A phenylalanine, with a tyrosine right beside it, stood out from a helix of our target, thioredoxin H2-1-like from the sacred lotus, Nelumbo nucifera. Facing that aromatic pair was a minibinder of 94 residues.

The target sequence: MSSVQIPAGGKLYNFYDESTVQPILHNKDKMVLAFFSDPQDIDSFYYEQYVKRLAAQYLSVVFIKIDGKSLKNIAKTWKVNEFPTSVLIEKGDPKGTIVGRREGDLLKLLGKKHEQK

The starting binder: GISFEEAESNLKTAVLRFFKFKVENEGNPGALGRLEELAEAMLAALREAKRAVGTEADRRKFEKVVSQVREFFERTAADPHMREYRRRFEEALQ

Predicted complex (target, then binder):
Amino acid sequence: MSSVQIPAGGKLYNFYDESTVQPILHNKDKMVLAFFSDPQDIDSFYYEQYVKRLAAQYLSVVFIKIDGKSLKNIAKTWKVNEFPTSVLIEKGDPKGTIVGRREGDLLKLLGKKHEQK
Amino acid sequence: GISFEEAESNLKTAVLRFFKFKVENEGNPGALGRLEELAEAMLAALREAKRAVGTEADRRKFEKVVSQVREFFERTAADPHMREYRRRFEEALQ
Repeated sequence: MSSVQIPAGGKLYNFYDESTVQPILHNKDKMVLAFFSDPQDIDSFYYEQYVKRLAAQYLSVVFIKIDGKSLKNIAKTWKVNEFPTSVLIEKGDPKGTIVGRREGDLLKLLGKKHEQK
Repeated sequence: GISFEEAESNLKTAVLRFFKFKVENEGNPGALGRLEELAEAMLAALREAKRAVGTEADRRKFEKVVSQVREFFERTAADPHMREYRRRFEEALQ
């Protein structure tokens, strides 16, 4: 039993296991904002607080937090070498990457996607 | 003495514990005792890291952590307990 359900929008969801996160990253229904974090990095802490607020504003996008130190294979697959990093994903394909605490750039990325209907 | 690398790592850990606990326990007066314990641990780690600064590179890294903590105090300034912790933090830097 037990397939990973695609989370409802509105929250930032934490994932610590590859088996639970991979179906979400490749889902066919919803865009995913994958926030790659380092639990020992203070800038990742600050960025997480911002990303949580964005998750509440962009209900159609699934926001997930991935511990990039624990899930190194996933970080490598998405070419994440620094933390914090955000990757916008659609059907398993990267649509944009923001490296660092660049909150304005993340907001533009999310808004840009809506403009590209 | 411990190395600056170890002292900085300890400081970042103490800072993150303090930050996370404050955020997770906002508005909970029952958490004030634990918050005080975490603040004291952060201040102790700060003093150790300050003492361990040896090179200019160490100093820049130390000042980055200081700046990150000041940012948190600015964001939490509405809480009088956090204003008191900020005063103790700044005193420890002198």

The pair was the target's F45 and Y46. From the binder's first helix, L16, F19 and K20 lay against F45, while V15 and L16 met the target's I42. From its third helix, Q68, E71, F72 and R75 gathered around Y46.

Nothing here was measured at the bench; every structure and every effect on binding was a computed prediction. Each trial began from the best design so far, which we'll call the parent.

## Trial 1: V23→Y and K64→R

The predicted effect of V23→Y with K64→R on binding was strongly unfavorable. In the parent, V23 only grazed the target's F45 and Q49, and K64 grazed its D43. The variant had no reliable placement on the target. A tyrosine may have crowded the edge of the site, but we couldn't separate the two swaps.

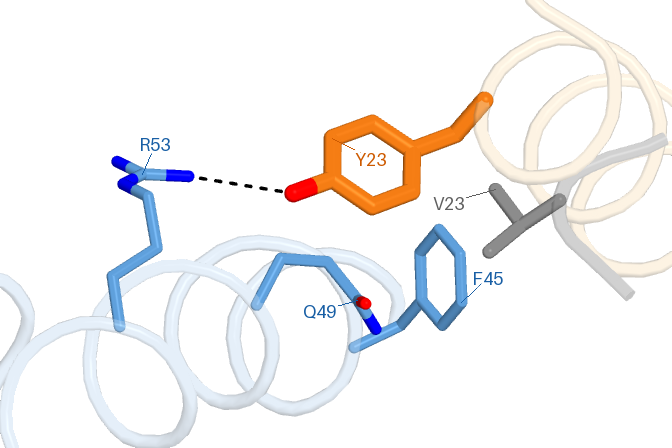
V23→Y near the target's F45, Q49 and R53, with the old side chain gray, the new one orange and target residues blue. Only one of the repeated predictions is pictured each time, with dashes for its possible hydrogen bonds; the description keeps to bonds found in a majority of the models.

## Trial 2: V65→E and R75→F

Two changes were made to the binder, V65→E and R75→F, and the predicted outcome for binding was a steep decline. V65 had brushed the target's I42, while R75 had rested on Y46, near the like-charged R101. No convincing complex formed. Putting a charge beside the greasy I42 could have been costly, as could a rigid ring against Y46.

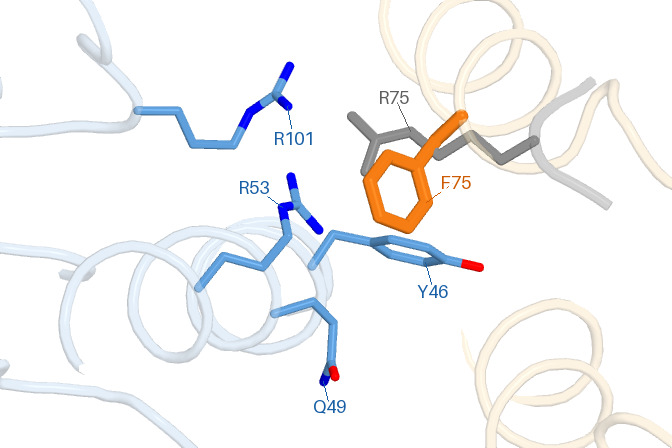
R75→F with the target's Y46, Q49, R53 and R101.

## Trial 3: K20→M and Q68→F

As far as binding the target went, K20→M with Q68→F was predicted to be highly detrimental. K20 had leaned on the target's F45. Q68 had done more, packing against I42, hydrogen bonding to D43 and making a backbone hydrogen bond with Y46. Phenylalanine has no polar group to offer D43, which may help explain why this variant found no clear pose.

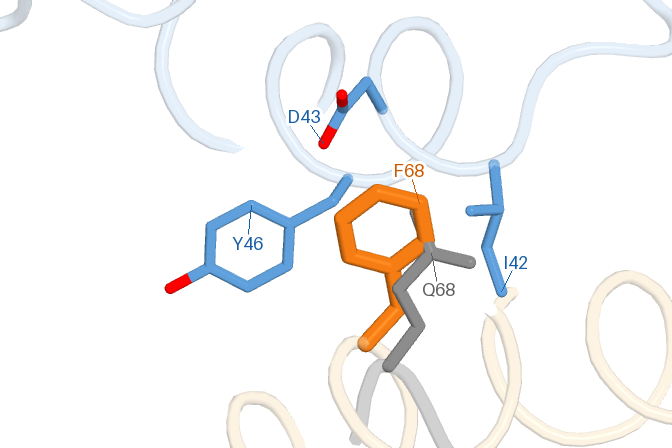
Q68→F with the target's I42, D43 and Y46.

## Trial 4: L16→H and K64→V

For L16→H with K64→V, the computed effect on binding was very unfavorable. L16 had nestled among the target's Q40, I42 and F45, whereas K64 hardly reached D43. With the new pose uncertain, I'd suspect the histidine, a polar ring in a largely hydrophobic spot, though the valine wasn't cleared.

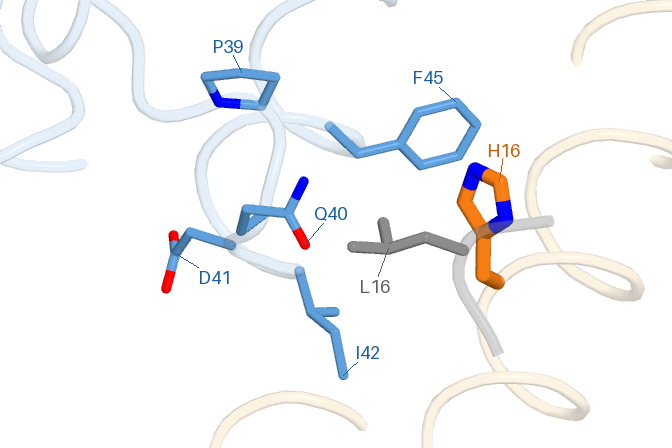
L16→H with the target's P39, Q40, D41, I42 and F45.

## Trial 5: E71→D and R75→D

The binder received E71→D and R75→D, and predicted binding showed essentially no change. Both aspartates still lay against the target's Y46. The shorter D71 lost the salt bridge to the target's R101, but D75 removed the like charge near that arginine and gained a hydrogen bond to Y46.

Elsewhere, the binder's T13 lost its hydrogen bond to Q40, and F19's packing and Q68's backbone bond with Y46 disappeared. Gains and losses perhaps cancelled, and the parent stayed.

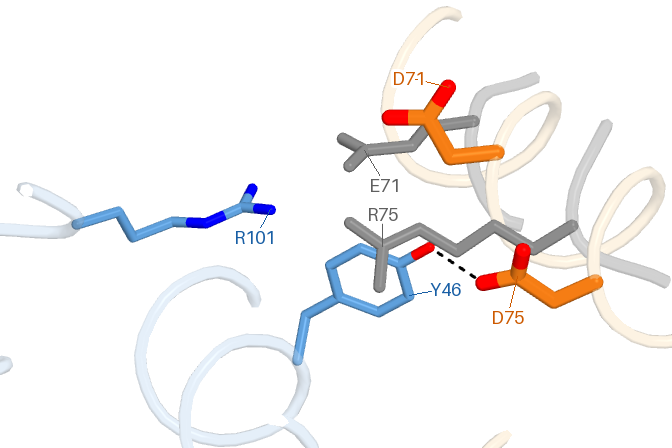
E71→D and R75→D with the target's Y46 and R101.

## Trial 6: F19→I and E71→L

In terms of binding, F19→I with E71→L was predicted to be severely detrimental. F19 had spanned the target's F45 and Y46, and E71 had touched Y46 while pairing with R101. The variant couldn't be placed with confidence. Leucine cannot make that salt bridge, and isoleucine, branching close to the backbone, may have fitted poorly against the rings.

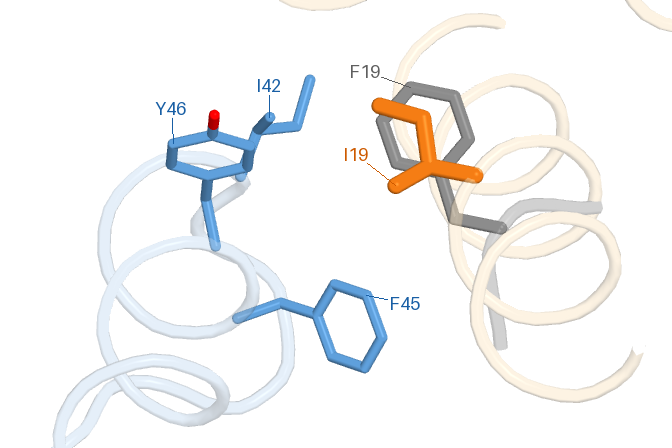
F19→I with the target's I42, F45 and Y46.

## Trial 7: N10→E and K20→Y

The modelled effect of N10→E with K20→Y on binding was favorable. Position 10 made no lasting contact with the target, before or after. Y20 kept the lysine's contact with the target's F45 and also reached E48, packing against it and forming a hydrogen bond.

Tyrosine plausibly suited this spot because it offers a ring to a hydrophobic neighbor and a hydroxyl to an acidic one, although E10 may have contributed indirectly. Both swaps went into the new parent.

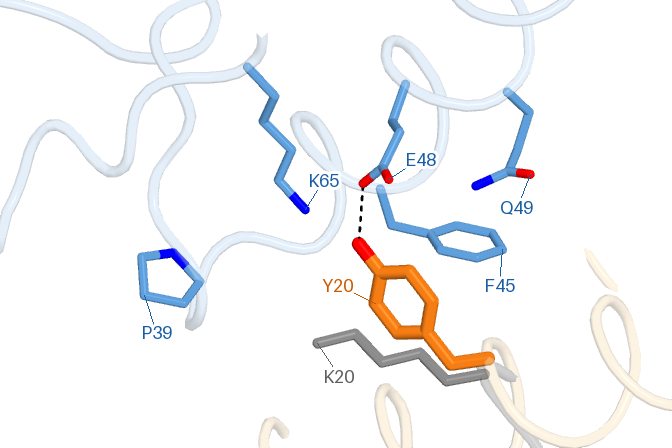
K20→Y with the target's P39, F45, E48, Q49 and K65.

## Trial 8: Y20→I and K64→I

Next came Y20→I and K64→I, and the expected outcome for binding was a sharp decline. K64 had only skimmed the target's D43, but Y20 had linked F45 and E48. Isoleucine has neither tyrosine's reach nor its hydroxyl, which could explain the lack of a dependable pose, with the usual caution that two residues changed.

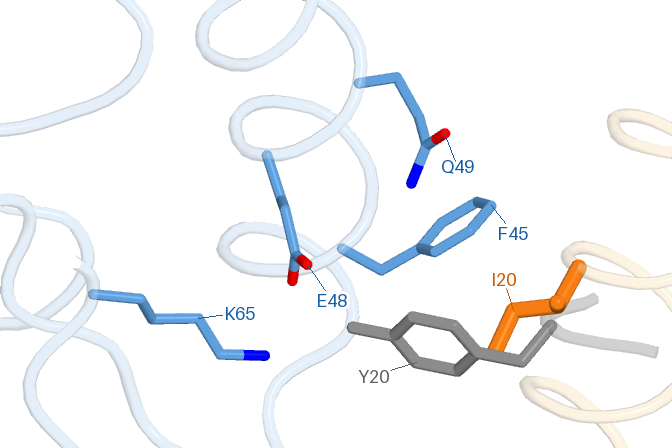
Y20→I with the target's F45, E48, Q49 and K65.

## Trial 9: A44→R and K64→L

Where binding was concerned, A44→R with K64→L was predicted to be greatly beneficial. Position 44, on the binder's second helix, had no persistent target contact as either residue, and L64 gave up the lysine's faint touch on the target's D43.

So the contacts didn't explain this gain. Leucine and arginine both sit well in helices and may have steadied the binder, but that's conjecture. The earlier substitutions at 64 each had a different partner, so they couldn't settle the credit. Both swaps were carried forward.

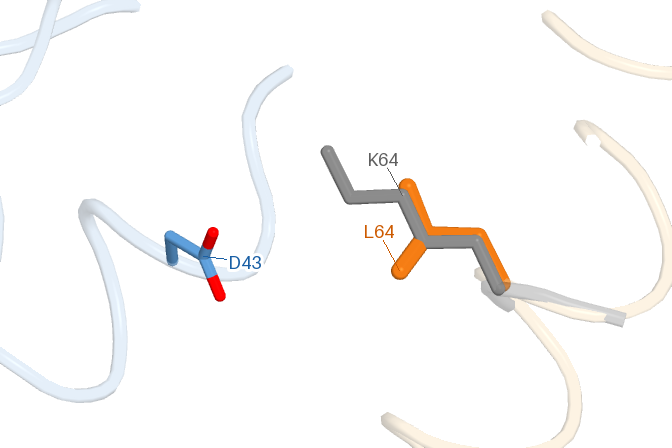
K64→L with the target's D43.

## Trial 10: L32→D and R75→E

The predicted effect of L32→D with R75→E on binding was heavily unfavorable. L32, on the second helix, had made no regular target contact, and R75 had lain on the target's Y46 near R101. No credible pose emerged. Since an acid at 75 was tolerated in trial 5, charge there seemed an unlikely culprit; aspartate at 32 may instead have disturbed the binder's fold.

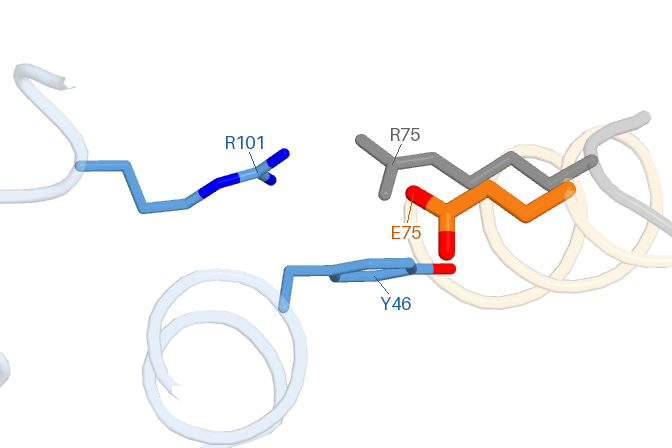
R75→E, laid onto the parent's pose, with the target's Y46 and R101.

## Trial 11: L16→P and E71→D

The binder took L16→P and E71→D, and the computed outcome for binding was a large decline. The parent's L16 packed against the target's Q40, I42 and F45, and its E71 bridged to R101; the variant had no trustworthy pose. D71 had already appeared without overall harm, so suspicion fell on proline, which both disrupts helices and removes leucine's broad packing surface.

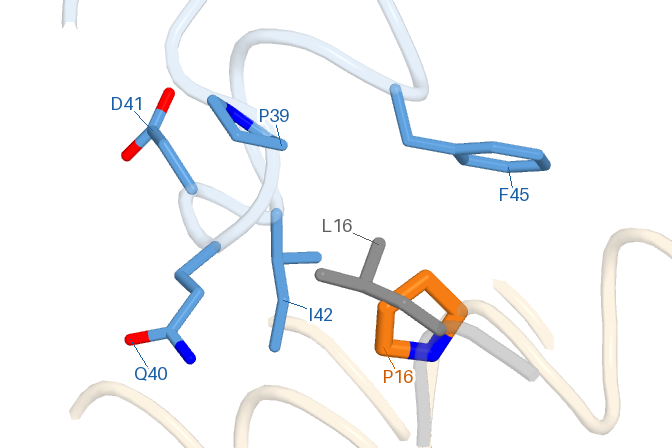
L16→P, laid onto the parent's pose, with the target's P39, Q40, D41, I42 and F45.

## Trial 12: Q68→W and F72→Y

For binding the target, Q68→W with F72→Y was predicted to be deeply detrimental. Q68 had engaged the target's I42, D43 and Y46, while F72 lay against both F45 and Y46 and shared a backbone hydrogen bond with the latter. The variant's position was left unresolved. Both swaps added bulk in the middle of the interface, where there was probably little room.

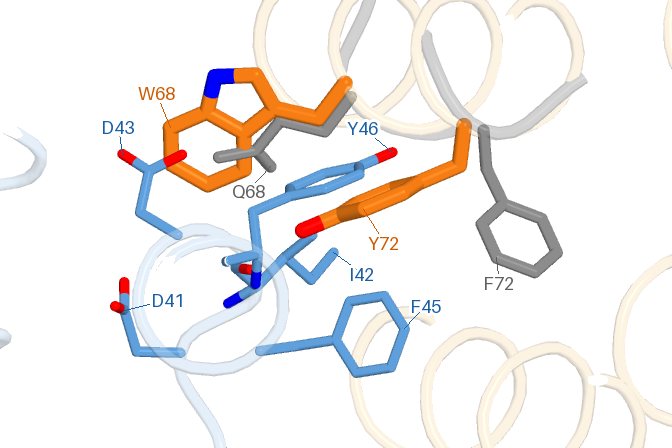
F72→Y and Q68→W, laid onto the parent's pose, with the target's D41, I42, D43, F45 and Y46.

## Trial 13: K12→R and A57→E

The expected effect of K12→R with A57→E on binding was about nil. In this parent, K12 packed against the target's I42; R12 made only glancing contact with Q40, D41 and I42. Position 57 had no stable target contact either way. Trading one long, positive side chain for another at the rim apparently mattered little, and neither swap was kept.

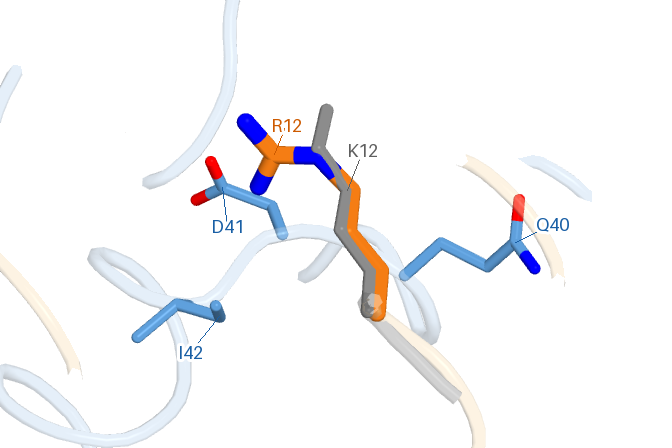
K12→R with the target's Q40, D41 and I42.

## Trial 14: V23→M and F72→P

With V23→M and F72→P in the binder, the predicted outcome for binding was a major decline. V23 had by now settled against the target's F45, and F72 touched both F45 and Y46. No well-defined complex remained. Proline removed a central ring and probably distorted the third helix, so we learned little about methionine at 23.

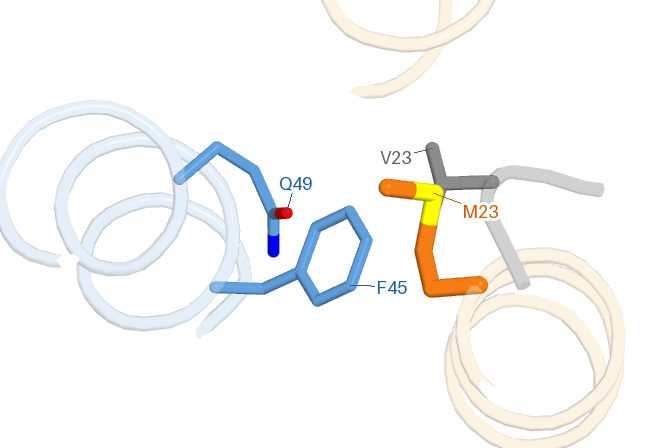
V23→M with the target's F45 and Q49.

## Trial 15: F19→L and R75→I

As for binding, F19→L with R75→I was predicted to be beneficial. The parent's F19 touched the target's I42, F45 and Y46, whereas L19 touched only F45. I75 kept the packing against Y46 without holding a positive charge near R101.

Relief of that repulsion may have helped, but it couldn't be the whole story, since the other replacements for R75 also removed the charge and their designs didn't improve. A moderately sized hydrophobic residue perhaps fitted Y46 better. The contacts didn't reveal any benefit from L19, and the two swaps entered the parent together.

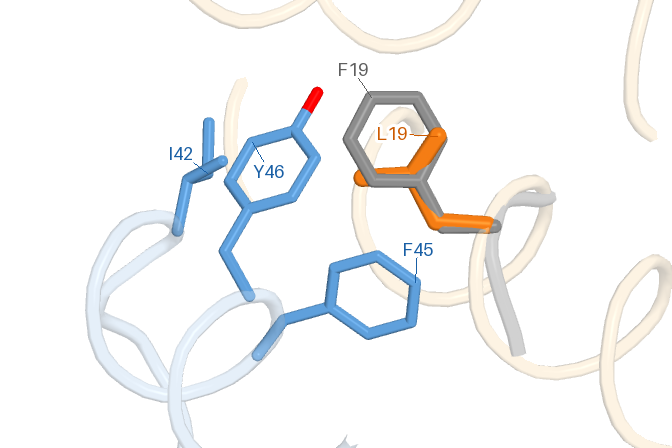
F19→L with the target's I42, F45 and Y46.

## Trial 16: S9→H and E71→A

The modelled effect of S9→H with E71→A on binding was unfavorable. Where S9 had scarcely met the target's Q40, H9 packed against it and made a backbone hydrogen bond. A71, however, lost the salt bridge to R101 and most of the contact with Y46. The loss seemed to outweigh the gain; unlike in trial 5, nothing new near Y46 compensated.

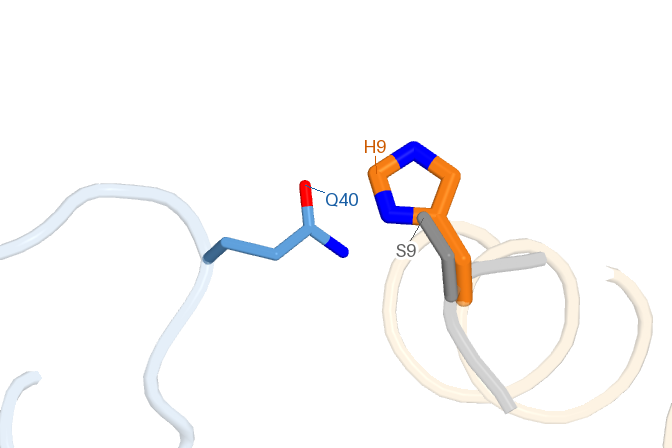
S9→H with the target's Q40.

## Trial 17: T13→E and Q68→F

The binder was given T13→E and Q68→F, and the computed outcome for binding was a drastic decline. T13 had hydrogen bonded to the target's Q40, and Q68 to its D43. The variant had no secure pose. Glutamate at 13 may have been unwelcome on this acidic face, but every design with an aromatic at 68 had fared this way, whatever the accompanying swap.

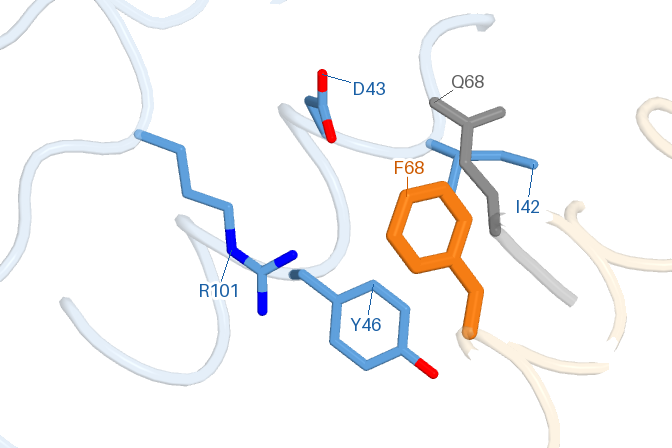
Q68→F with the target's I42, D43, Y46 and R101.

## What the target wanted

The best design came from trial 15 and carried N10→E, F19→L, K20→Y, A44→R, K64→L and R75→I. It had a confidently modelled interface and was predicted to bind far better than the starting binder.

Its sequence: GISFEEAESELKTAVLRFLYFKVENEGNPGALGRLEELAEAMLRALREAKRAVGTEADRRKFELVVSQVREFFEITAADPHMREYRRRFEEALQ

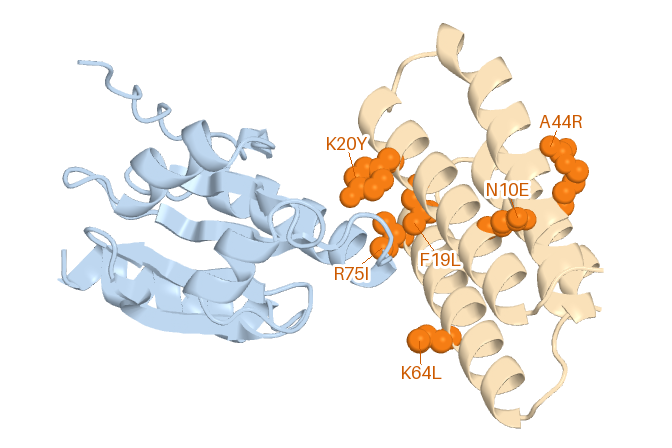
The final complex, with the target pale blue, the binder pale orange and side chains that differ from the start as orange spheres.

The predictions favored hydrophobic cover for the target's I42, F45 and Y46. The binder's V15 and L16 covered I42; L16, L19, Y20, V23 and F72 surrounded F45; and F72 and I75 lay against Y46.

Around that patch, they favored polar groups with the right reach: threonine at binder position 13 for the target's Q40, tyrosine at 20 for E48, glutamine at 68 for D43 and glutamate at 71 for R101. The binder's R44 and L64 were also favored as a pair, without steady target contact.

Because swaps always came in twos, the warnings were inferences too. The predictions argued against aromatics at 68, histidine at 16, isoleucine at 20, proline in the contacting helices, and giving up the salt bridge at 71 with nothing nearby to replace it.